Biochemist: The target is the molybdopterin synthase catalytic subunit from Halorhodospira halochloris: MSNIQAFTTTEPIQVDRAVSFVTSSSYGATNLFTGTVRNSHNNRQVEGITYDGHRVLADKTLQSIAAEAHDKWPEISIYLSHFIGRLGVGEISVIIAIGSPHREPSFAACRFIIEQLKMRAPIWKQEHYVDGSSDWLPGHSLNK

The starting design is a 64-residue minibinder: SMTLEEIFQDPRLLERLLRLLRQGREEEVMRILRREASGESEAEIRSFFEFLKKRARHPGYRRV

Predicted structure:
Amino acid sequence: MSNIQAFTTTEPIQVDRAVSFVTSSSYGATNLFTGTVRNSHNNRQVEGITYDGHRVLADKTLQSIAAEAHDKWPEISIYLSHFIGRLGVGEISVIIAIGSPHREPSFAACRFIIEQLKMRAPIWKQEHYVDGSSDWLPGHSLNK
Amino acid sequence: SMTLEEIFQDPRLLERLLRLLRQGREEEVMRILRREASGESEAEIRSFFEFLKKRARHPGYRRV
Repeated sequence: MSNIQAFTTTEPIQVDRAVSFVTSSSYGATNLFTGTVRNSHNNRQVEGITYDGHRVLADKTLQSIAAEAHDKWPEISIYLSHFIGRLGVGEISVIIAIGSPHREPSFAACRFIIEQLKMRAPIWKQEHYVDGSSDWLPGHSLNK
Repeated sequence: SMTLEEIFQDPRLLERLLRLLRQGREEEVMRILRREASGESEAEIRSFFEFLKKRARHPGYRRV
């Protein structure tokens, strides 16, 4: 499993570190997916997103997803990381880097990982809008 | 005995827990978690419980 890194982080995601981890002289393909904060959602202007999650459980889930991908495509290397904390527009929330001898497994594994992450990871996002609204203010009740 | 990962990925159980939390029934939720995740430590169960409380307070919270 020296070919897998999967973890959550509170530090800025470093694209060059992910690419370096999955680079090998025996590989002919590198596939990279990044998720970034967009400036809008449903016609509202977004100024940022807070990603919240259960760190220990999220780490275990990302590790499980990466291990499952490696079981399906044994020749690949995987760097998978999701950010926890507040991000501004354009900042990277998730990175998936796949190194592979040939290109087809890199596309398949990347697709599998992002789809499994969206279904399974105990990570949610809270959008912050330019008009100052957000879902949570101190003291608000959830029983309404 | 379930793991906390399995509980989180069970949509019916997770929604039941969130509904109970929104109703203020915290002791019932802890009792369920201790029963269903009896192989997890008390510290891990309490950490997951606090996470669920935060999740229940955010009705507009969106999956990544």

How does it sit?

Structural biologist: All the structures and binding outcomes here are computed predictions, not measurements. The binder's first and fourth helices cover a patch around target L57, P122 and W124, while its tail runs along the target strand from I123 to E127. Each design mutates the parent, meaning the best binder so far.

Biochemist: In the first helix, L4 grazes target L57 and E5 rests against it. How would you describe the impact of L4H with E5D?

Structural biologist: Negative, the prediction says, with no reliable pose. A more polar residue and a shorter one may cover the leucine poorly, but their effects cannot be separated.

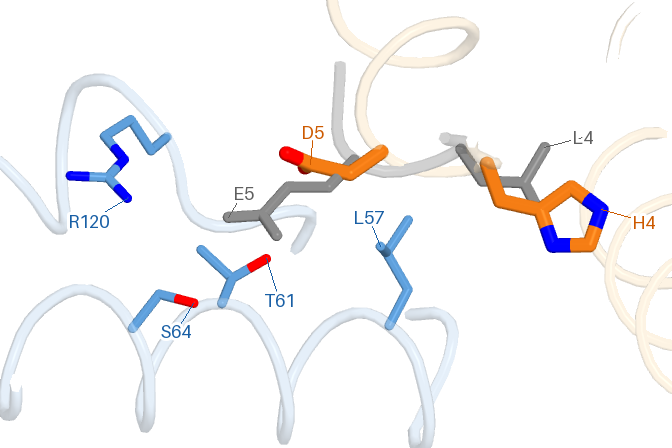
L4H and E5D near target L57 and R120, with old side chains gray, new ones orange and target residues blue. Each close-up shows one of several predicted models, with close polar atoms joined by dashes; the text follows the consensus of the predictions, so the two can differ.

Biochemist: Binder F8 lies against target A121, P122 and W124. What is the expected effect of F8W?

Structural biologist: Essentially none, so the parent stays. Tryptophan keeps those contacts and hydrogen bonds to the backbone of target R120 and A121. A larger ring apparently fits without adding much.

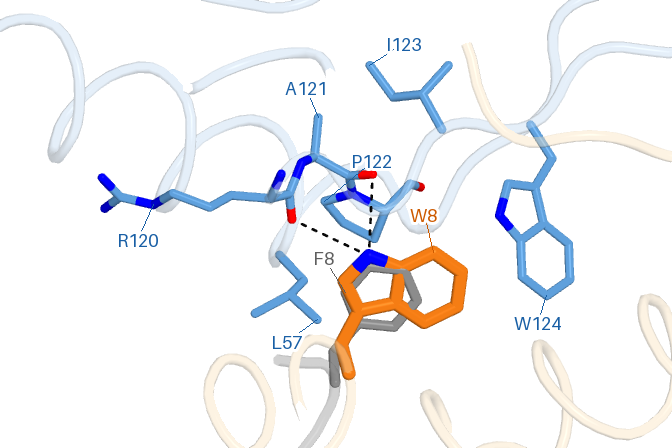
F8W beside target R120, A121, P122 and W124.

Biochemist: Binder F51 nestles among target G53, H54, P122 and W124, while binder R63 touches that tryptophan and hydrogen bonds to the target's M119 backbone. Does F51Y with R63E favour binding or disfavour it?

Structural biologist: It disfavours predicted binding, and the placement becomes uncertain. Burying a hydroxyl or reversing the tail residue's charge could each be responsible.

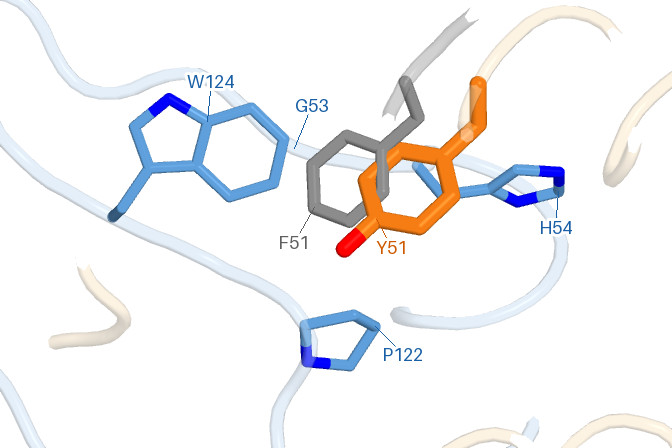
F51Y among target G53, H54, P122 and W124.

Biochemist: Binder R55, like F8, leans on target W124. Does F8Y with R55A cost us anything?

Structural biologist: No, predicted binding holds, though neither mutation is kept. Tyrosine hydrogen bonds to target W124 and the A121 backbone, and alanine still reaches W124, suggesting the long arginine is dispensable here.

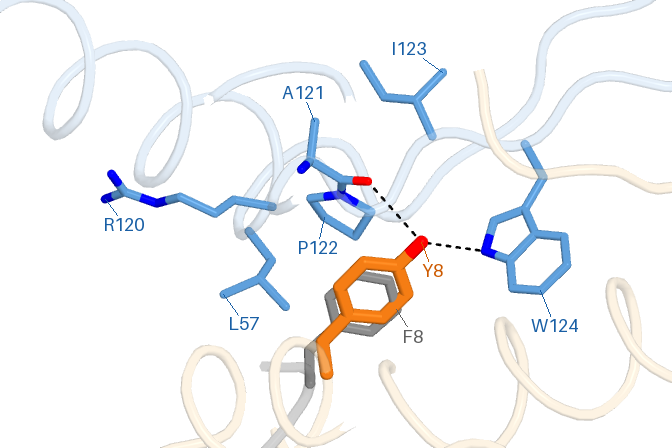
F8Y beside target R120, A121, P122 and W124.

Biochemist: Binder F48 contacts target L57, and binder H58 contacts target W136. Where does F48Y with H58V land relative to the parent?

Structural biologist: Below it, as modelled, without a settled pose. A hydroxyl may suit the greasy leucine contact poorly, although the valine could also be the cause.

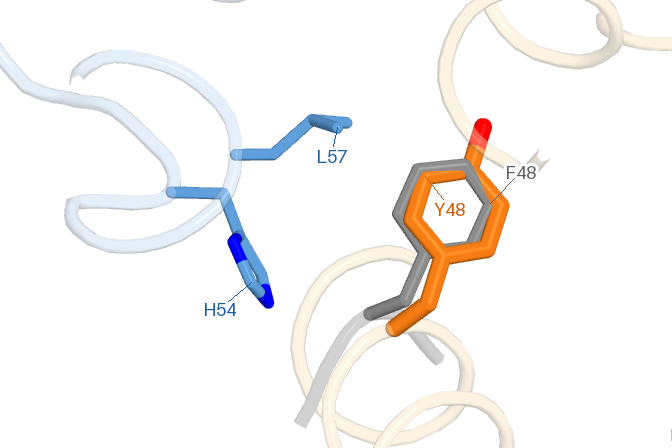
F48Y near target H54 and L57.

Biochemist: Back to binder E5, against target L57. What is the impact of E5Q?

Structural biologist: Negligible, by prediction. Glutamine has the same reach and keeps that contact, so the charge seems unnecessary.

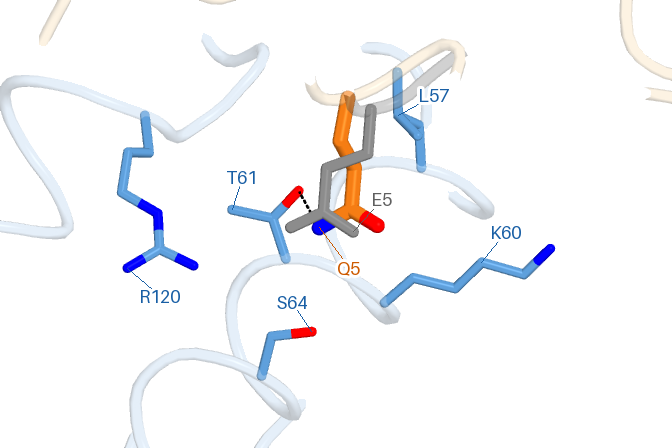
E5Q near target L57, K60 and R120.

Biochemist: Binder R62 hydrogen bonds to target H41, pairs backbones with target K125 and forms a salt bridge with target E127. What should we expect from R62E, together with F8L at the target P122 patch?

Structural biologist: Diminished binding is expected, and no dependable pose emerges. Glutamate could repel target E127, while leucine gives up an aromatic face; either might explain it.

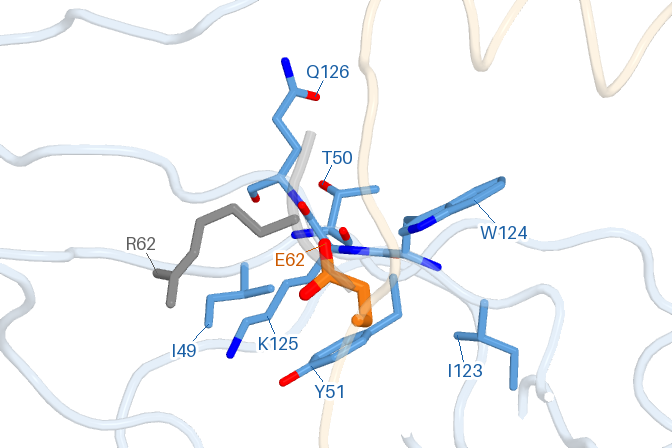
R62E, laid onto the parent's pose, near target Y51, W124 and K125.

Biochemist: Binder E44 only brushes target K60. Does E44Q favour or disfavour binding?

Structural biologist: Neither, in the prediction. Glutamine makes no lasting target contact, and there was probably little to lose.

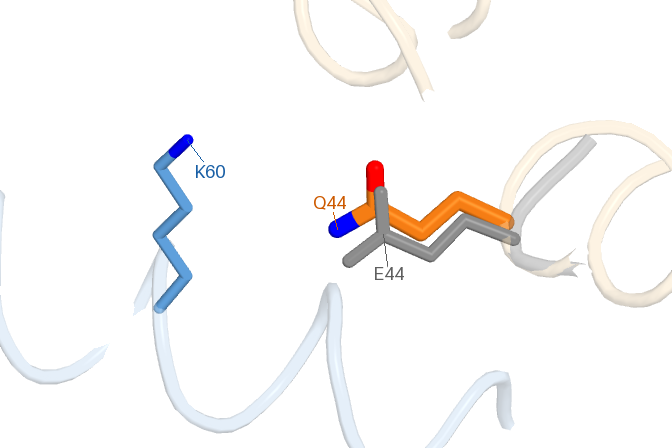
E44Q near target K60.

Biochemist: A56, in the binder's fourth helix, has no regular partner on the target. Is there a cost to A56I?

Structural biologist: No, computed binding holds. Isoleucine finds no partner either, which probably explains the indifference.

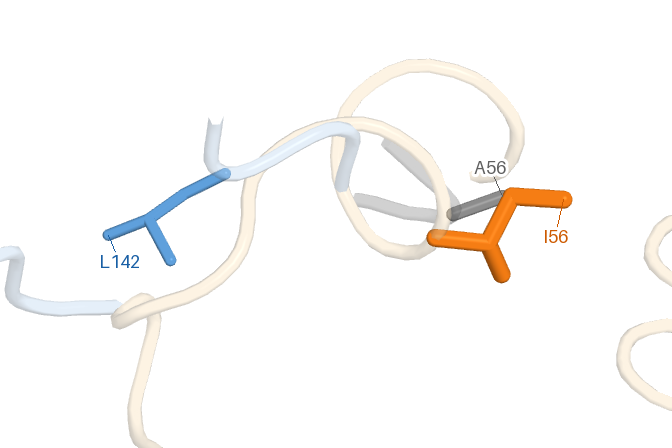
A56I with target L142.

Biochemist: Binder F51 sits between target G53, H54, P122 and W124. Where does F51L alone land?

Structural biologist: Below the parent in predicted binding, with no clear docking position. Leucine is still hydrophobic, so the ring's size or flatness seems to matter.

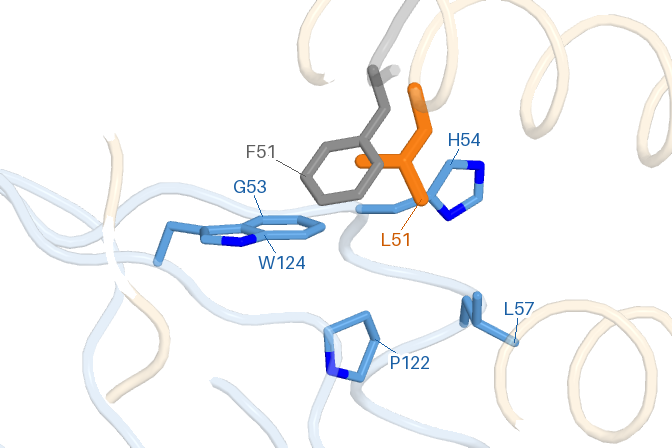
F51L among target G53, H54, P122 and W124.

Biochemist: And how would you describe F51I, in that same niche?

Structural biologist: Negative, according to the prediction, and again the pose is unresolved. A branched aliphatic chain probably cannot reproduce the ring's broad contact with proline and tryptophan.

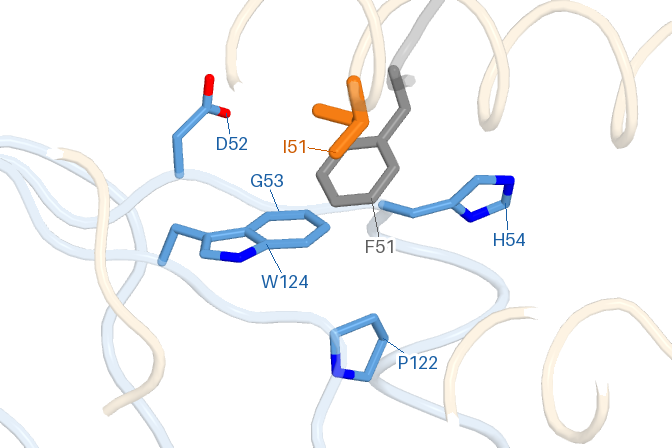
F51I among target G53, H54, P122 and W124.

Biochemist: Binder F51 and R55 both touch target W124. What is expected of F51E with R55F?

Structural biologist: Weaker binding is expected, with no trustworthy arrangement. A carboxylate in a largely nonpolar niche is a plausible cause, though R55F is not tested separately.

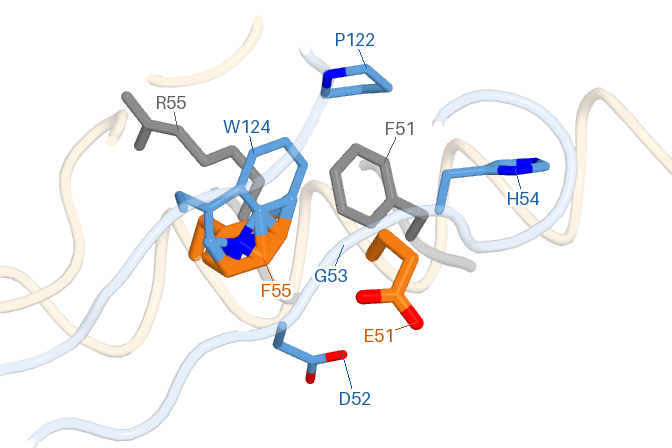
F51E and R55F near target D52, H54, P122 and W124.

Biochemist: Binder L4 skims target L57, and binder R63 meets target W124 and the M119 backbone. Comment on L4Y with R63N.

Structural biologist: The pair disfavours modelled binding and leaves the placement in doubt. Asparagine may be too short to replace arginine, or tyrosine too bulky for its site.

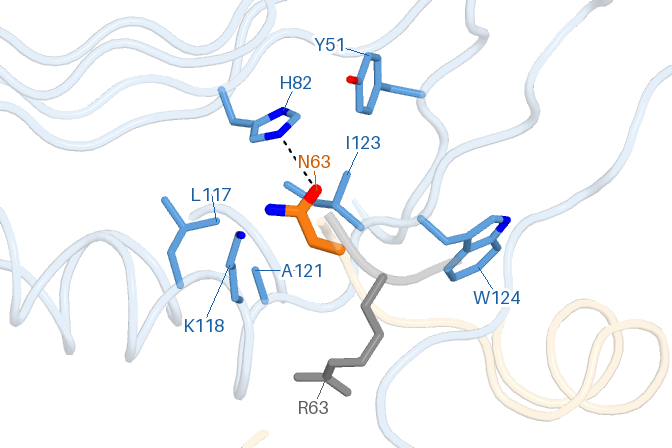
R63N near target K118, A121, I123 and W124.

Biochemist: Binder K54 forms a salt bridge with target D52, while binder P59 has no stable contact. Does K54H with P59S cost anything?

Structural biologist: Yes, predicted binding drops, and no convincing pose remains. Histidine, shorter and mostly neutral, probably gives up the salt bridge, and losing proline may loosen the loop.

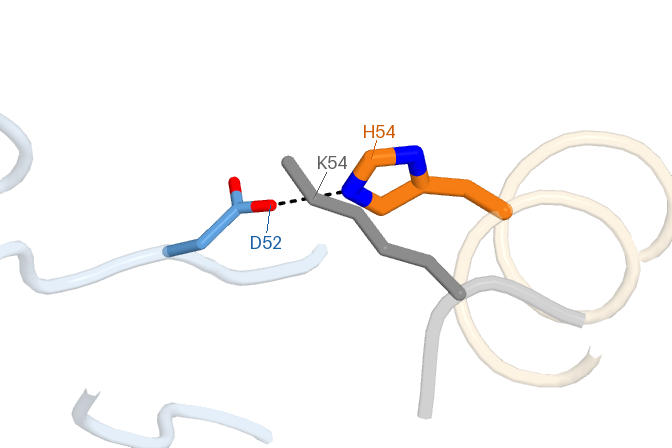
K54H beside target D52.

Biochemist: The binder's terminal V64 touches target Y51, I123 and W124, and its backbone hydrogen bonds to target K118. Where does V64I land?

Structural biologist: Above the parent in predicted binding, so it becomes the new parent. Isoleucine keeps those packing partners, reaches target H82 and pairs backbones with target I123. Binder Y61 also gains contact with target K125. The extra carbon probably fills the pocket more fully.

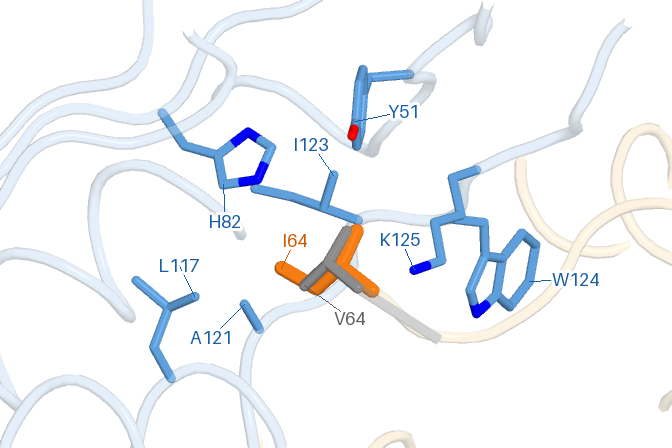
V64I among target Y51, H82, I123 and W124.

Biochemist: In this parent, K54 still bridges to target D52, and H58 has no consistent contact. What is the impact of K54R with H58N?

Structural biologist: Strongly positive, as predicted binding goes, and both are carried forward. Arginine keeps the salt bridge, and asparagine hydrogen bonds to target Q126. Binder Y61 gains a hydrogen bond to target D52 while leaving K125, and binder I64 loses contact with target W124. A richer polar network may explain the gain, but neither mutation can take sole credit.

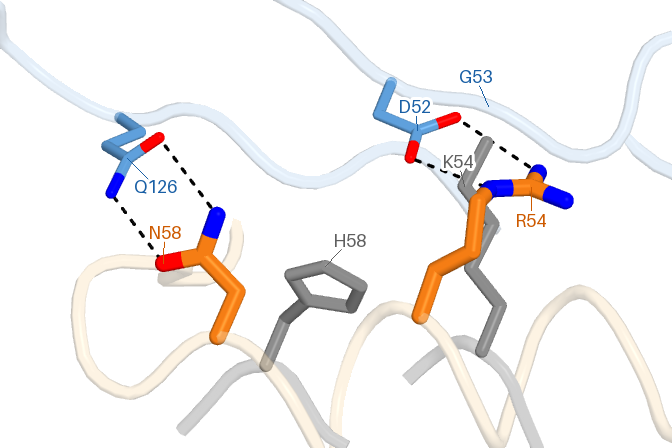
K54R and H58N near target D52, G53 and Q126.

Biochemist: R22, in the binder's second helix, does not engage the target, while F51 occupies its niche by target P122 and W124. What is the expected effect of R22A with F51Q?

Structural biologist: Binding is expected to fall sharply, and the pose is undetermined. Losing the ring is the likelier cause, in keeping with the other replacements of F51.

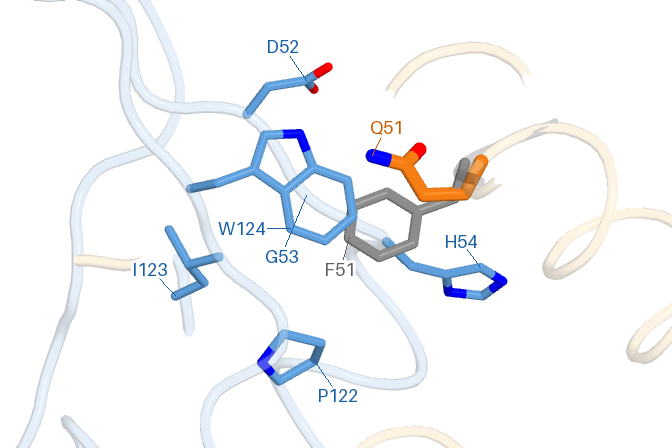
F51Q among target G53, H54, P122 and W124.

Biochemist: Binder N58 hydrogen bonds to target Q126, and binder I64 sits against target Y51, H82, I123 and K125. Does N58Y with I64M favour or disfavour binding?

Structural biologist: It heavily disfavours predicted binding. Tyrosine loses the Q126 bond. Methionine reaches target L117 but gives up K125 and the backbone bond to target K118. Binder Q9 and R63 gain hydrogen bonds to the target backbone, while binder F8 and R54 lose packing against target A121 and D52, respectively. Both new side chains may fit less well, but their shares are unknown.

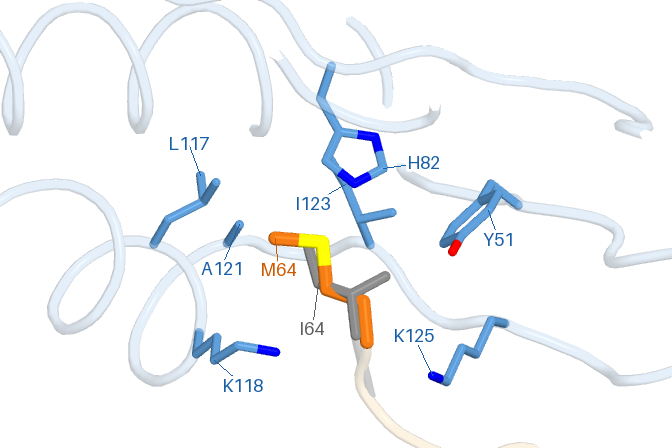
I64M among target Y51, H82, L117 and I123.

Biochemist: L18, in the binder's second helix, makes no sustained target contact, and L52, in the fourth, just grazes target W124. Does L18I with L52V cost us anything?

Structural biologist: No, it gains predicted binding, and both are kept. Their own contacts are unchanged, though the backbone of binder F51 gains a hydrogen bond to target W124. The helices may settle differently, but the mutated residues' contacts do not explain the result.

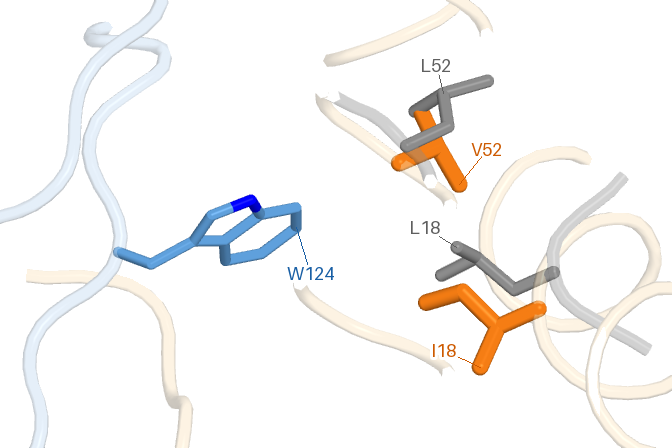
L18I and L52V with target W124.

Biochemist: Which design is best overall?

Structural biologist: The one carrying L18I, L52V, K54R, H58N and V64I. It is predicted to bind far better than the start, with a confidently modelled interface: SMTLEEIFQDPRLLERLIRLLRQGREEEVMRILRREASGESEAEIRSFFEFVKRRARNPGYRRI

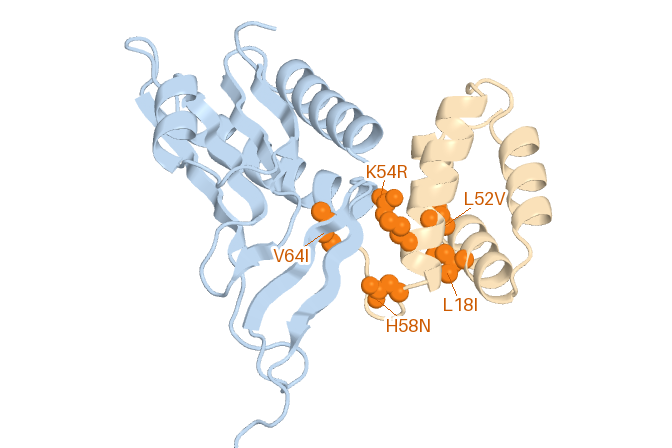
The final complex, with the target pale blue, the binder pale orange and side chains that differ from the start as orange spheres.

Biochemist: So what does this target want from a binder?

Structural biologist: The predictions favour phenylalanine at binder position 51, against target G53, H54, P122 and W124, and isoleucine at 64, by target Y51, H82 and I123. Binder position 8 accepts phenylalanine, tryptophan or tyrosine. Beside these hydrophobic contacts, they favour binder R54 and N58 together, which join Y61 in engaging target D52 and Q126. Binder I18 and V52 help as a pair, perhaps indirectly.

They also support keeping binder F48 on target L57, binder R62 by target E127 and binder R63 by the target's M119 backbone, although that evidence comes from paired mutations. Binder positions 5, 44, 55 and 56 tolerate some change. Above all, the predictions argue against replacing F51, even with another hydrophobic residue, and, less certainly, against acidic residues at binder positions 62 and 63 or giving up the positive charge at 54.